User: The target is a DUF4367 domain-containing protein from Eubacteriales, and the binder is a 69-residue minibinder.
Target sequence: MVLMTTLSLPIALAQQGTAIGLPSPIFEATAEEAAKASGTFGAKLPEGAMDISYSYIKGKDRPVIFQVIFTWEEAKCSIRVFKGTQIEDLSGMFYPWAYDEEITIGVYPSHVMYNEGEVGVVIWYDEHNELVYNASIEGDVTLEKLMDLAIVNTK
Starting binder: VDDLLDLLKFPPYFDEFDEDELKEALKKAQKERERLKKNGSKASKLEAKRYENLIKKLQRYYDKKKEEQ

Structure prediction before any mutation:
Amino acid sequence: MVLMTTLSLPIALAQQGTAIGLPSPIFEATAEEAAKASGTFGAKLPEGAMDISYSYIKGKDRPVIFQVIFTWEEAKCSIRVFKGTQIEDLSGMFYPWAYDEEITIGVYPSHVMYNEGEVGVVIWYDEHNELVYNASIEGDVTLEKLMDLAIVNTK
Amino acid sequence: VDDLLDLLKFPPYFDEFDEDELKEALKKAQKERERLKKNGSKASKLEAKRYENLIKKLQRYYDKKKEEQ
């Protein structure tokens, strides 16, 4: 039972310190809970999405944000949905963009920004429902993959 | 620290940070940028560039909060 004494390694315990940090704004949830909390319909996922995790992001004076994180086409993806009246980038993707285009996807005003093969974001605004979508791919991104994420959610 | 770095991916909350929280976020973001620059991998260099832009945004919020006090 000598191995049980390793729990008393005072070096590891004595070195534990907690910095007084900012509280996390993220609340893990089910898809239904996150959609309800955000006042949105949530997001539809492309076929083959895996490792799916839902949450919502709460702020003091901002609409609550629906979030889903998933793996798709071997890349880490996310979709954020929130109430709004214009295109707004709340993706957290602060990269310098090689491609940065304002376009229309179906009837939706949209903004696409990406560094091919590395990272990208597509943002579209559903005027009818007053919802803003931010879909992100971290990995082998192409314009086609970004558009596929948007198209799944524009019907 | 890990929680703070994750928070830096959620720009909607920067308006809710007080001056001390923004100062702490800036300090930690600058430290993480330097760590990533030392790593030298392609992925770390890209992430370091992300932190450069994030720091600029945080700095603007921090300056705004200082003037509001």
All structures and binding effects discussed here are computed from models, and none has been tested in the lab. Does K9E/P11E/K42E weaken the interaction between the binder and the target?

Model: Yes, it is predicted to weaken it. K9 sits in the binder's helix 1, P11 in the loop that follows, and K42 in helix 3. Two positive charges become negative and a rigid, neutral proline becomes a third acid, so the binder's charge shifts strongly. Neither the incumbent nor the variant docks in a way the model trusts, so no contact explains the drop, and the three substitutions can't be separated. The starting design remains the incumbent.

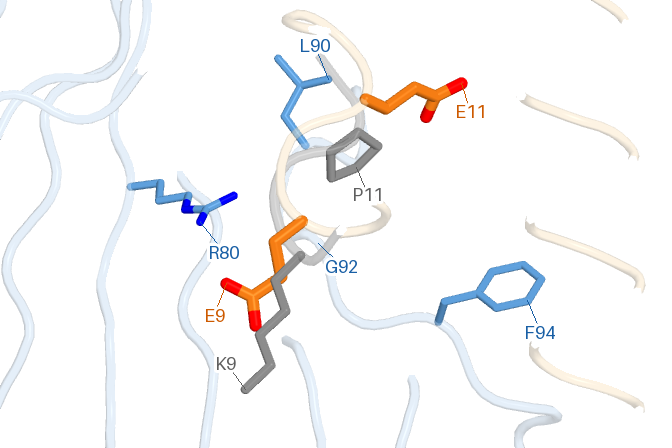
Close-up of K9E and P11E, with the old side chains in gray, the new ones in orange and target residues R80, L90, G92 and F94 in blue. The close-ups each come from a single predicted structure, whose polar contacts are dashed; some don't hold up in repeat predictions, and the text doesn't count them.

User: Is R50K an upgrade?

Model: No, a predicted downgrade. R50 is in the binder's helix 3, and this substitution stands alone, so the loss belongs to it. Lysine keeps the positive charge but gives up arginine's flat, wide head group, which can form more hydrogen bonds at once. That may be what is missed, though without a dependable pose for either version it stays a guess. R50 is kept.

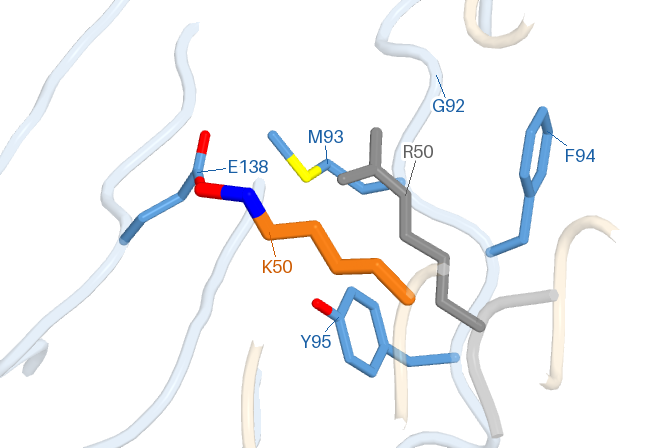
Close-up of R50K beside target residues G92, M93, F94, Y95 and E138.

User: Is the K28I variant worth synthesizing if my goal is a binder predicted to hold on more tightly?

Model: Probably not; predicted binding looks unchanged. K28 lies in the binder's helix 2, and isoleucine swaps its long charged chain for a shorter greasy one. So large a change in character with so little effect suggests that the position matters little to binding, but the binder's placement on the target is too uncertain to confirm that. The incumbent keeps K28.

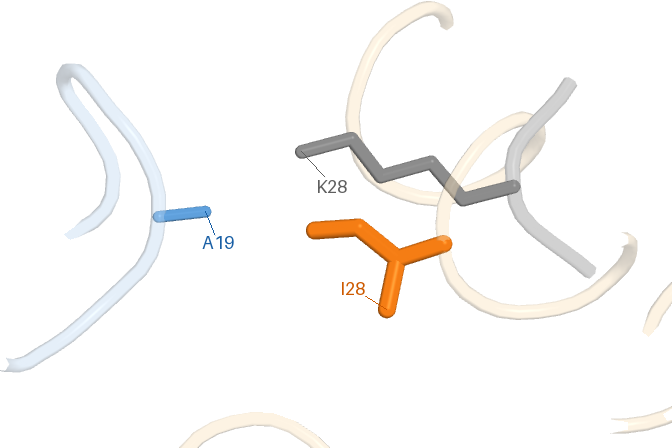
Close-up of K28I, with target residue A19 drawn.

User: Does K42F/L46M/L54F weaken the interaction?

Model: Yes, the interaction is expected to be weaker. All three positions are on the binder's helix 3. K42F trades a charge for an aromatic ring, L46M exchanges one greasy side chain for a more flexible one, and L54F puts a larger ring where a leucine was. The models give no trustworthy contacts before or after, so the cause is open and no single substitution can be blamed. None is carried forward.

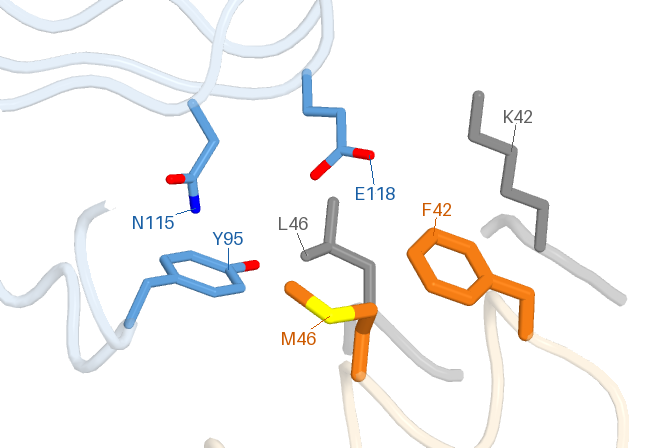
Close-up of K42F and L46M near target residues Y95, N115 and E118.

User: Is L54A, on its own, an upgrade?

Model: No, a downgrade by prediction. Here L54 is tested alone: alanine is still nonpolar but keeps only a stub of leucine's side chain. The loss suggests that leucine's bulk is useful at this point of helix 3, either against the target or in holding the binder's own helices together. Without a reliable pose, the two can't be told apart. L54 stays.

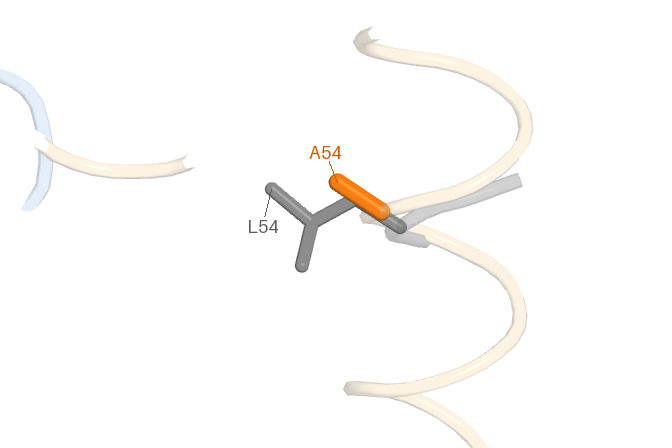
Close-up of L54A, with the old binder laid onto the new pose; no target residue is close enough to be drawn.

User: Is the E16D/E21D variant worth synthesizing if I want stronger predicted binding?

Model: Probably not; the predicted affinity barely moves. E16 is in the loop before the binder's helix 2, and E21 is in that helix. Aspartate carries the same negative charge on a side chain one carbon shorter, so these are mild substitutions, and a flat result fits that. No dependable contacts are available to check it. Both glutamates remain in the incumbent.

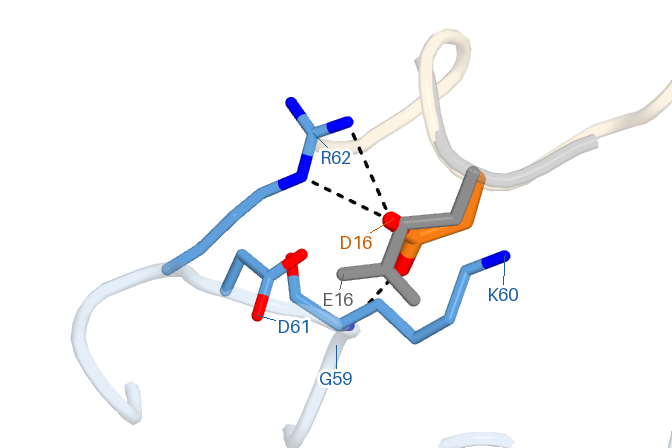
Close-up of E16D, with target residues G59, K60, D61 and R62 drawn.

User: Does L46F/R50L/N53I weaken the interaction?

Model: No, the interaction is predicted to be essentially unaffected. These helix 3 substitutions make that face of the binder greasier: L46 becomes a larger ring, R50 loses its charge, and the polar N53 becomes a branched hydrocarbon. R50K alone is predicted to hurt, so a loss at R50 may be offset here by a gain at a neighbor, but with no trustworthy placement that can't be tested. The incumbent is unchanged.

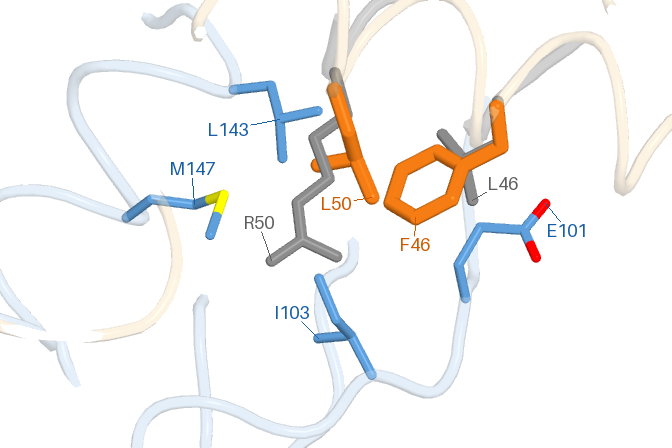
Close-up of L46F and R50L, with the old binder laid onto the new pose and target residues E101, I103, L143 and M147 drawn.

User: Is L7Y/P11L an upgrade?

Model: No, more of a sidegrade, as far as the models can tell. L7Y adds a ring and a hydroxyl in the binder's helix 1, while P11L replaces a stiff loop residue with a flexible greasy one. Neither version has a pose firm enough to show what these side chains would touch, so the flat result has no structural explanation. L7 and P11 both stay.

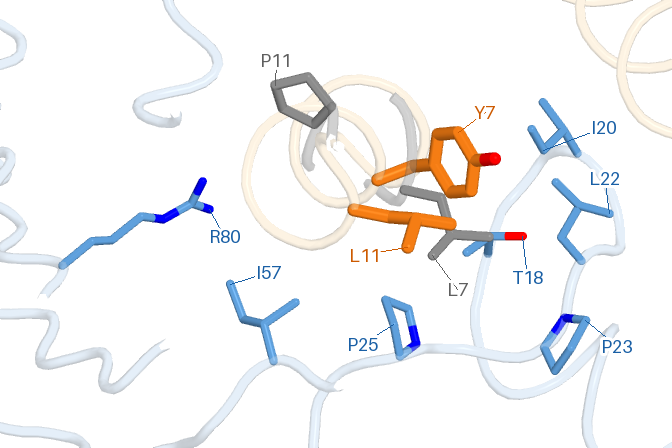
Close-up of L7Y and P11L near target residues T18, I20, L22, P23, P25, I57 and R80.

User: Is the D3R/F10G/D18T variant worth synthesizing if my goal is better predicted affinity?

Model: Yes, likely worth it: binding is predicted to be better, and the binder now settles into a usable modeled pose. D3 is near the start of the chain, F10 is at the end of helix 1, and D18 is in the loop before helix 2. The new side chains do little at the interface themselves. G10 only grazes the target's I26, I57 and R80, while R3 and T18 hold no lasting contact. The contacts therefore don't account for the gain, and the three substitutions share the credit. All three are carried into the new incumbent.

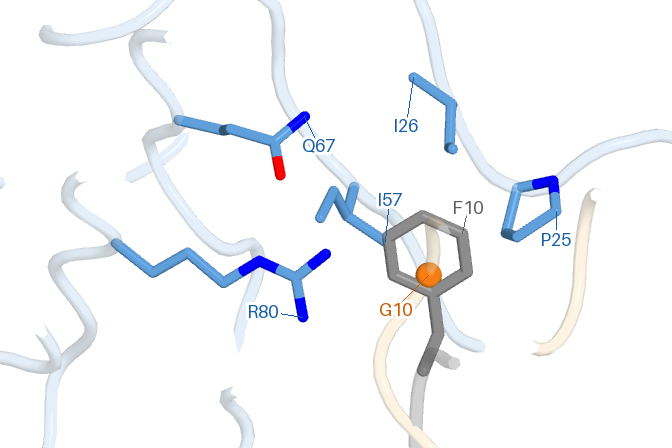
Close-up of F10G, with target residues P25, I26, I57, Q67 and R80 drawn.

User: Does E24D/K28R weaken the interaction?

Model: No, predicted binding stays about where it was. Both residues are on the binder's helix 2, and both substitutions preserve charge. In the incumbent, E24 and K28 only brush the target's I20. Afterwards D24 brushes I20 and G21, and R28 still brushes I20. Contacts this light probably contribute little, which fits the flat result. The incumbent keeps E24 and K28.

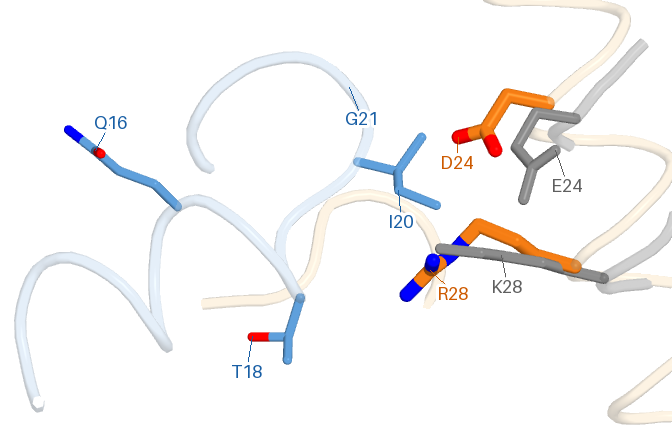
Close-up of E24D and K28R, with target residues Q16, T18, I20 and G21 drawn.

User: Is P11R an upgrade?

Model: Yes, a large one by prediction, and it is a single substitution. In the incumbent, P11 rests against the target's I57 and I65. The binder then shifts, and R11 lies against G21 and P25 while its side chain hydrogen-bonds to the backbone of L22 and P23. Arginine's long polar side chain can make such bonds and proline's cannot, which is a likely part of the gain.

The shift also brings K9 into a salt bridge with the target's E138, Y13 against P63 and D15 against R62. It costs some helix 3 contacts, including a hydrogen bond from E47 to Y95. R11 joins the incumbent.

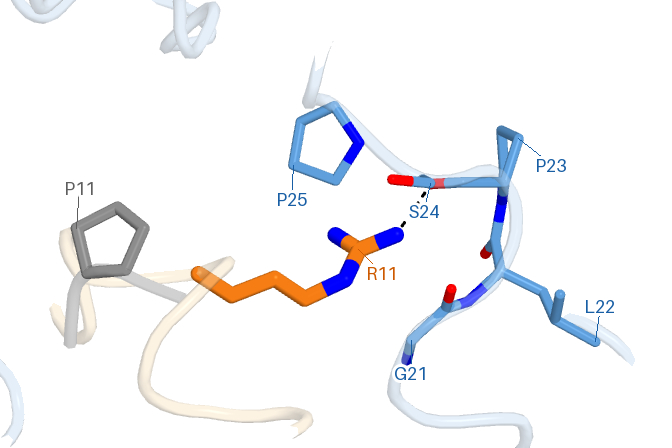
Close-up of P11R, with the old binder laid onto the new pose and target residues G21, L22, P23, S24 and P25 drawn.

User: Is the E21N/L54E variant worth synthesizing if I'm after a tighter predicted fit?

Model: No, it is predicted to bind much worse. In the incumbent, L54 lies against the target's F94, and E21 sits on G17 and I20. After the change, E54 hydrogen-bonds to Y95 instead, and N21 moves to L22. A charged glutamate is a poor substitute for leucine against an aromatic ring, which may explain part of the loss.

The binder also shifts, and R11 leaves G21, Y13 leaves P63 and F14 leaves F94. New K9 contacts with M93 and Y95 don't make up for this. The two substitutions can't be ranked, and neither is kept.

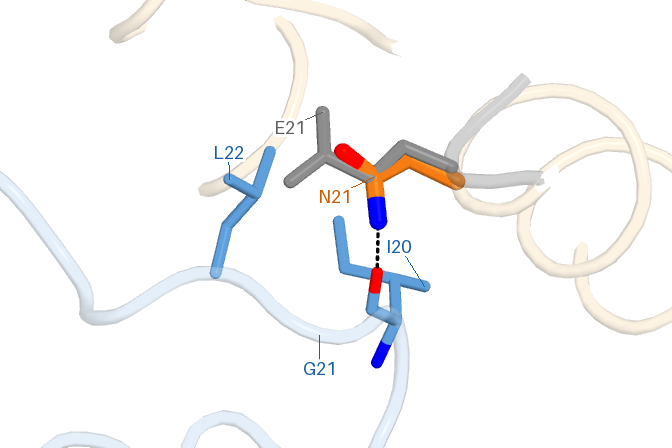
Close-up of E21N, with the old binder laid onto the new pose and target residues I20, G21 and L22 drawn.

User: Does L5F/R11Q/E24R weaken the interaction?

Model: Yes, it is predicted to weaken it greatly. One piece looks favorable: L5 only skims the target's F94, while F5 rests firmly against both F94 and Y95. But Q11 loses R11's hold on G21, P25 and the backbone of L22 and P23, and merely skims G92. R24 drops the contacts E24 makes with T18 and I20. The binder shifts too, parting Y13 from P63 and D15 from R62. Glutamine is shorter than arginine and uncharged, so it may not be able to replace it, though the blame is shared among three substitutions. The incumbent stands.

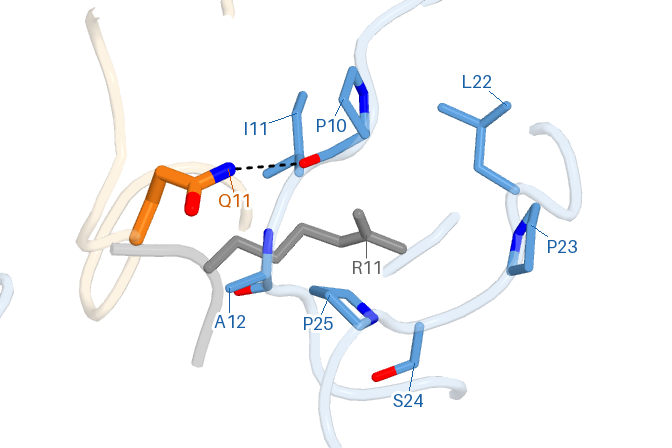
Close-up of R11Q, with target residues P10, I11, A12, L22, P23, S24 and P25 drawn.

User: Is P12L/E16Y an upgrade?

Model: No, a severe downgrade in the predictions. In the incumbent, P12 sits against the target's L90. E16 nestles against G59, K60 and R62, and its side chain hydrogen-bonds to the backbone of K60, D61 and R62. With both substitutions, the model no longer finds a convincing pose. Glutamate's negative charge suits a site beside K60 and R62, and tyrosine is bulky and uncharged, so E16Y is a plausible culprit. P12L could contribute as well. Both original residues stay.

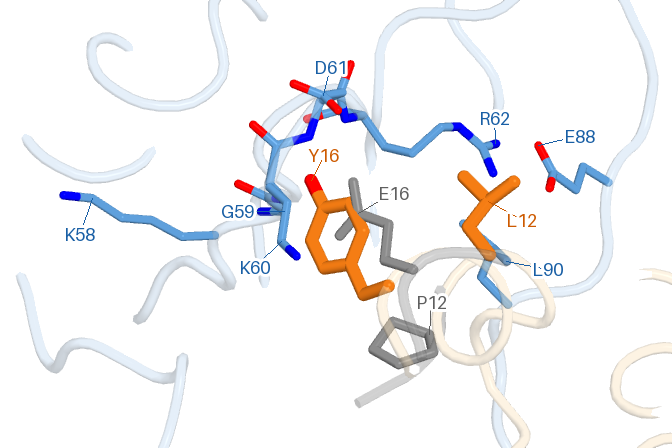
Close-up of P12L and E16Y, with the variant laid onto the earlier design's pose and target residues K58, G59, K60, D61, R62, E88 and L90 drawn.

User: Is the K9N/E21N/L54N variant worth synthesizing if my goal is stronger binding, as far as the models can predict it?

Model: No, it is predicted to bind far worse, and the model loses its trustworthy placement of the binder. In the incumbent, K9 forms a salt bridge with the target's E138, lies against G92 and hydrogen-bonds to R80 through its own backbone. E21 touches G17 and I20, and L54 covers F94. Asparagine has no charge to pair with E138 and is a polar stand-in for leucine at F94. Either loss could matter, and the combination doesn't show which dominates. All three original residues are retained.

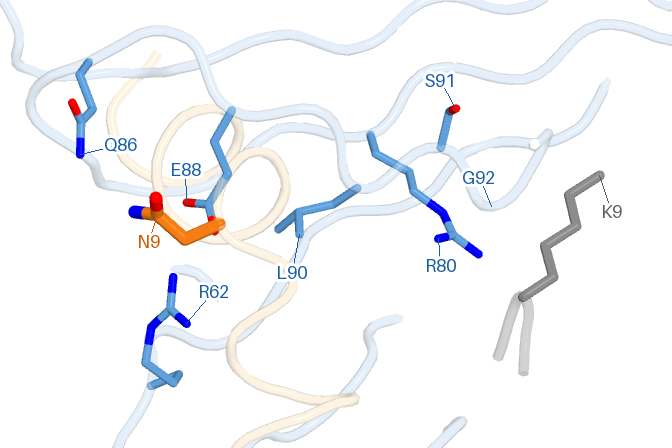
Close-up of K9N, with the variant laid onto the earlier design's pose and target residues R62, R80, Q86, E88, L90, S91 and G92 drawn.

User: Does L7I/N53I weaken the interaction?

Model: No, the interaction is predicted to tighten. L7 only skims the target's I20, and I7 has no lasting contact. At the other site, N53 lies against F94 and its side chain hydrogen-bonds to the backbone of F94 and Y95. I53 gives up those bonds and spreads across F94, Y95 and P96. A greasy side chain suits that largely nonpolar surface, so N53I may drive the gain, but L7I isn't tested apart from it.

There are small costs: E21 leaves I20, L46 leaves P96, and K9 now has the like-charged K76 nearby. Both substitutions are carried forward.

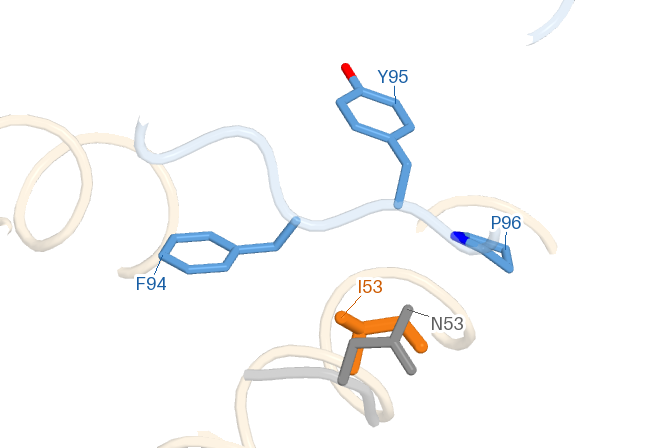
Close-up of N53I, with target residues F94, Y95 and P96 drawn.

User: Which design comes out best, and what does this target want from a binder?

Model: The last incumbent is the best, with predicted binding far better than the starting design's. It carries D3R, L7I, F10G, P11R, D18T and N53I.
Final binder: VDRLLDILKGRPYFDEFTEDELKEALKKAQKERERLKKNGSKASKLEAKRYEILIKKLQRYYDKKKEEQ

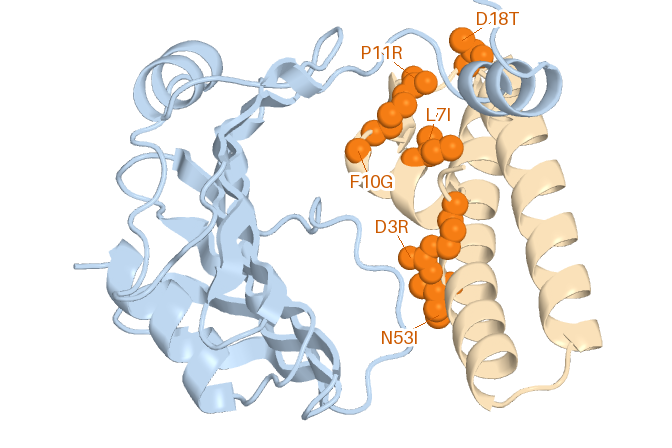
The whole final complex, with the target in pale blue, the binder in pale orange and the side chains that differ from the start as orange spheres.

The predictions favor three kinds of contact. First, the binder's loop after helix 1 should carry a long, positively charged side chain at position 11, where R11 lies against the target's I20 and P25. P11R is the clearest single gain, and the variant containing R11Q loses heavily. Nearby, K9 suits E138, and both variants that remove its charge do worse, though always alongside other substitutions.

Second, the same loop should present acids to the target's K60 and R62. E16 bonds to the backbone there and D15 forms a salt bridge with R62, while Y13 nestles among G59, P63, I65 and L90. Aspartate at 16 looks tolerable, but tyrosine there, paired with P12L, does not.

Third, helix 3 should offer greasy side chains to F94, Y95 and P96. I53 and L54 do this. Every replacement tried at L54 accompanies a loss, and L54A does so alone. R50 adds hydrogen bonds to Y95 and the backbone of F94; lysine is a poorer choice, while leucine is only known to be neutral in company.

What to avoid is polar or charged groups in place of L54, and loss of the charges at K9, R11 and E16. Position 28 tolerates change, so it offers little to gain.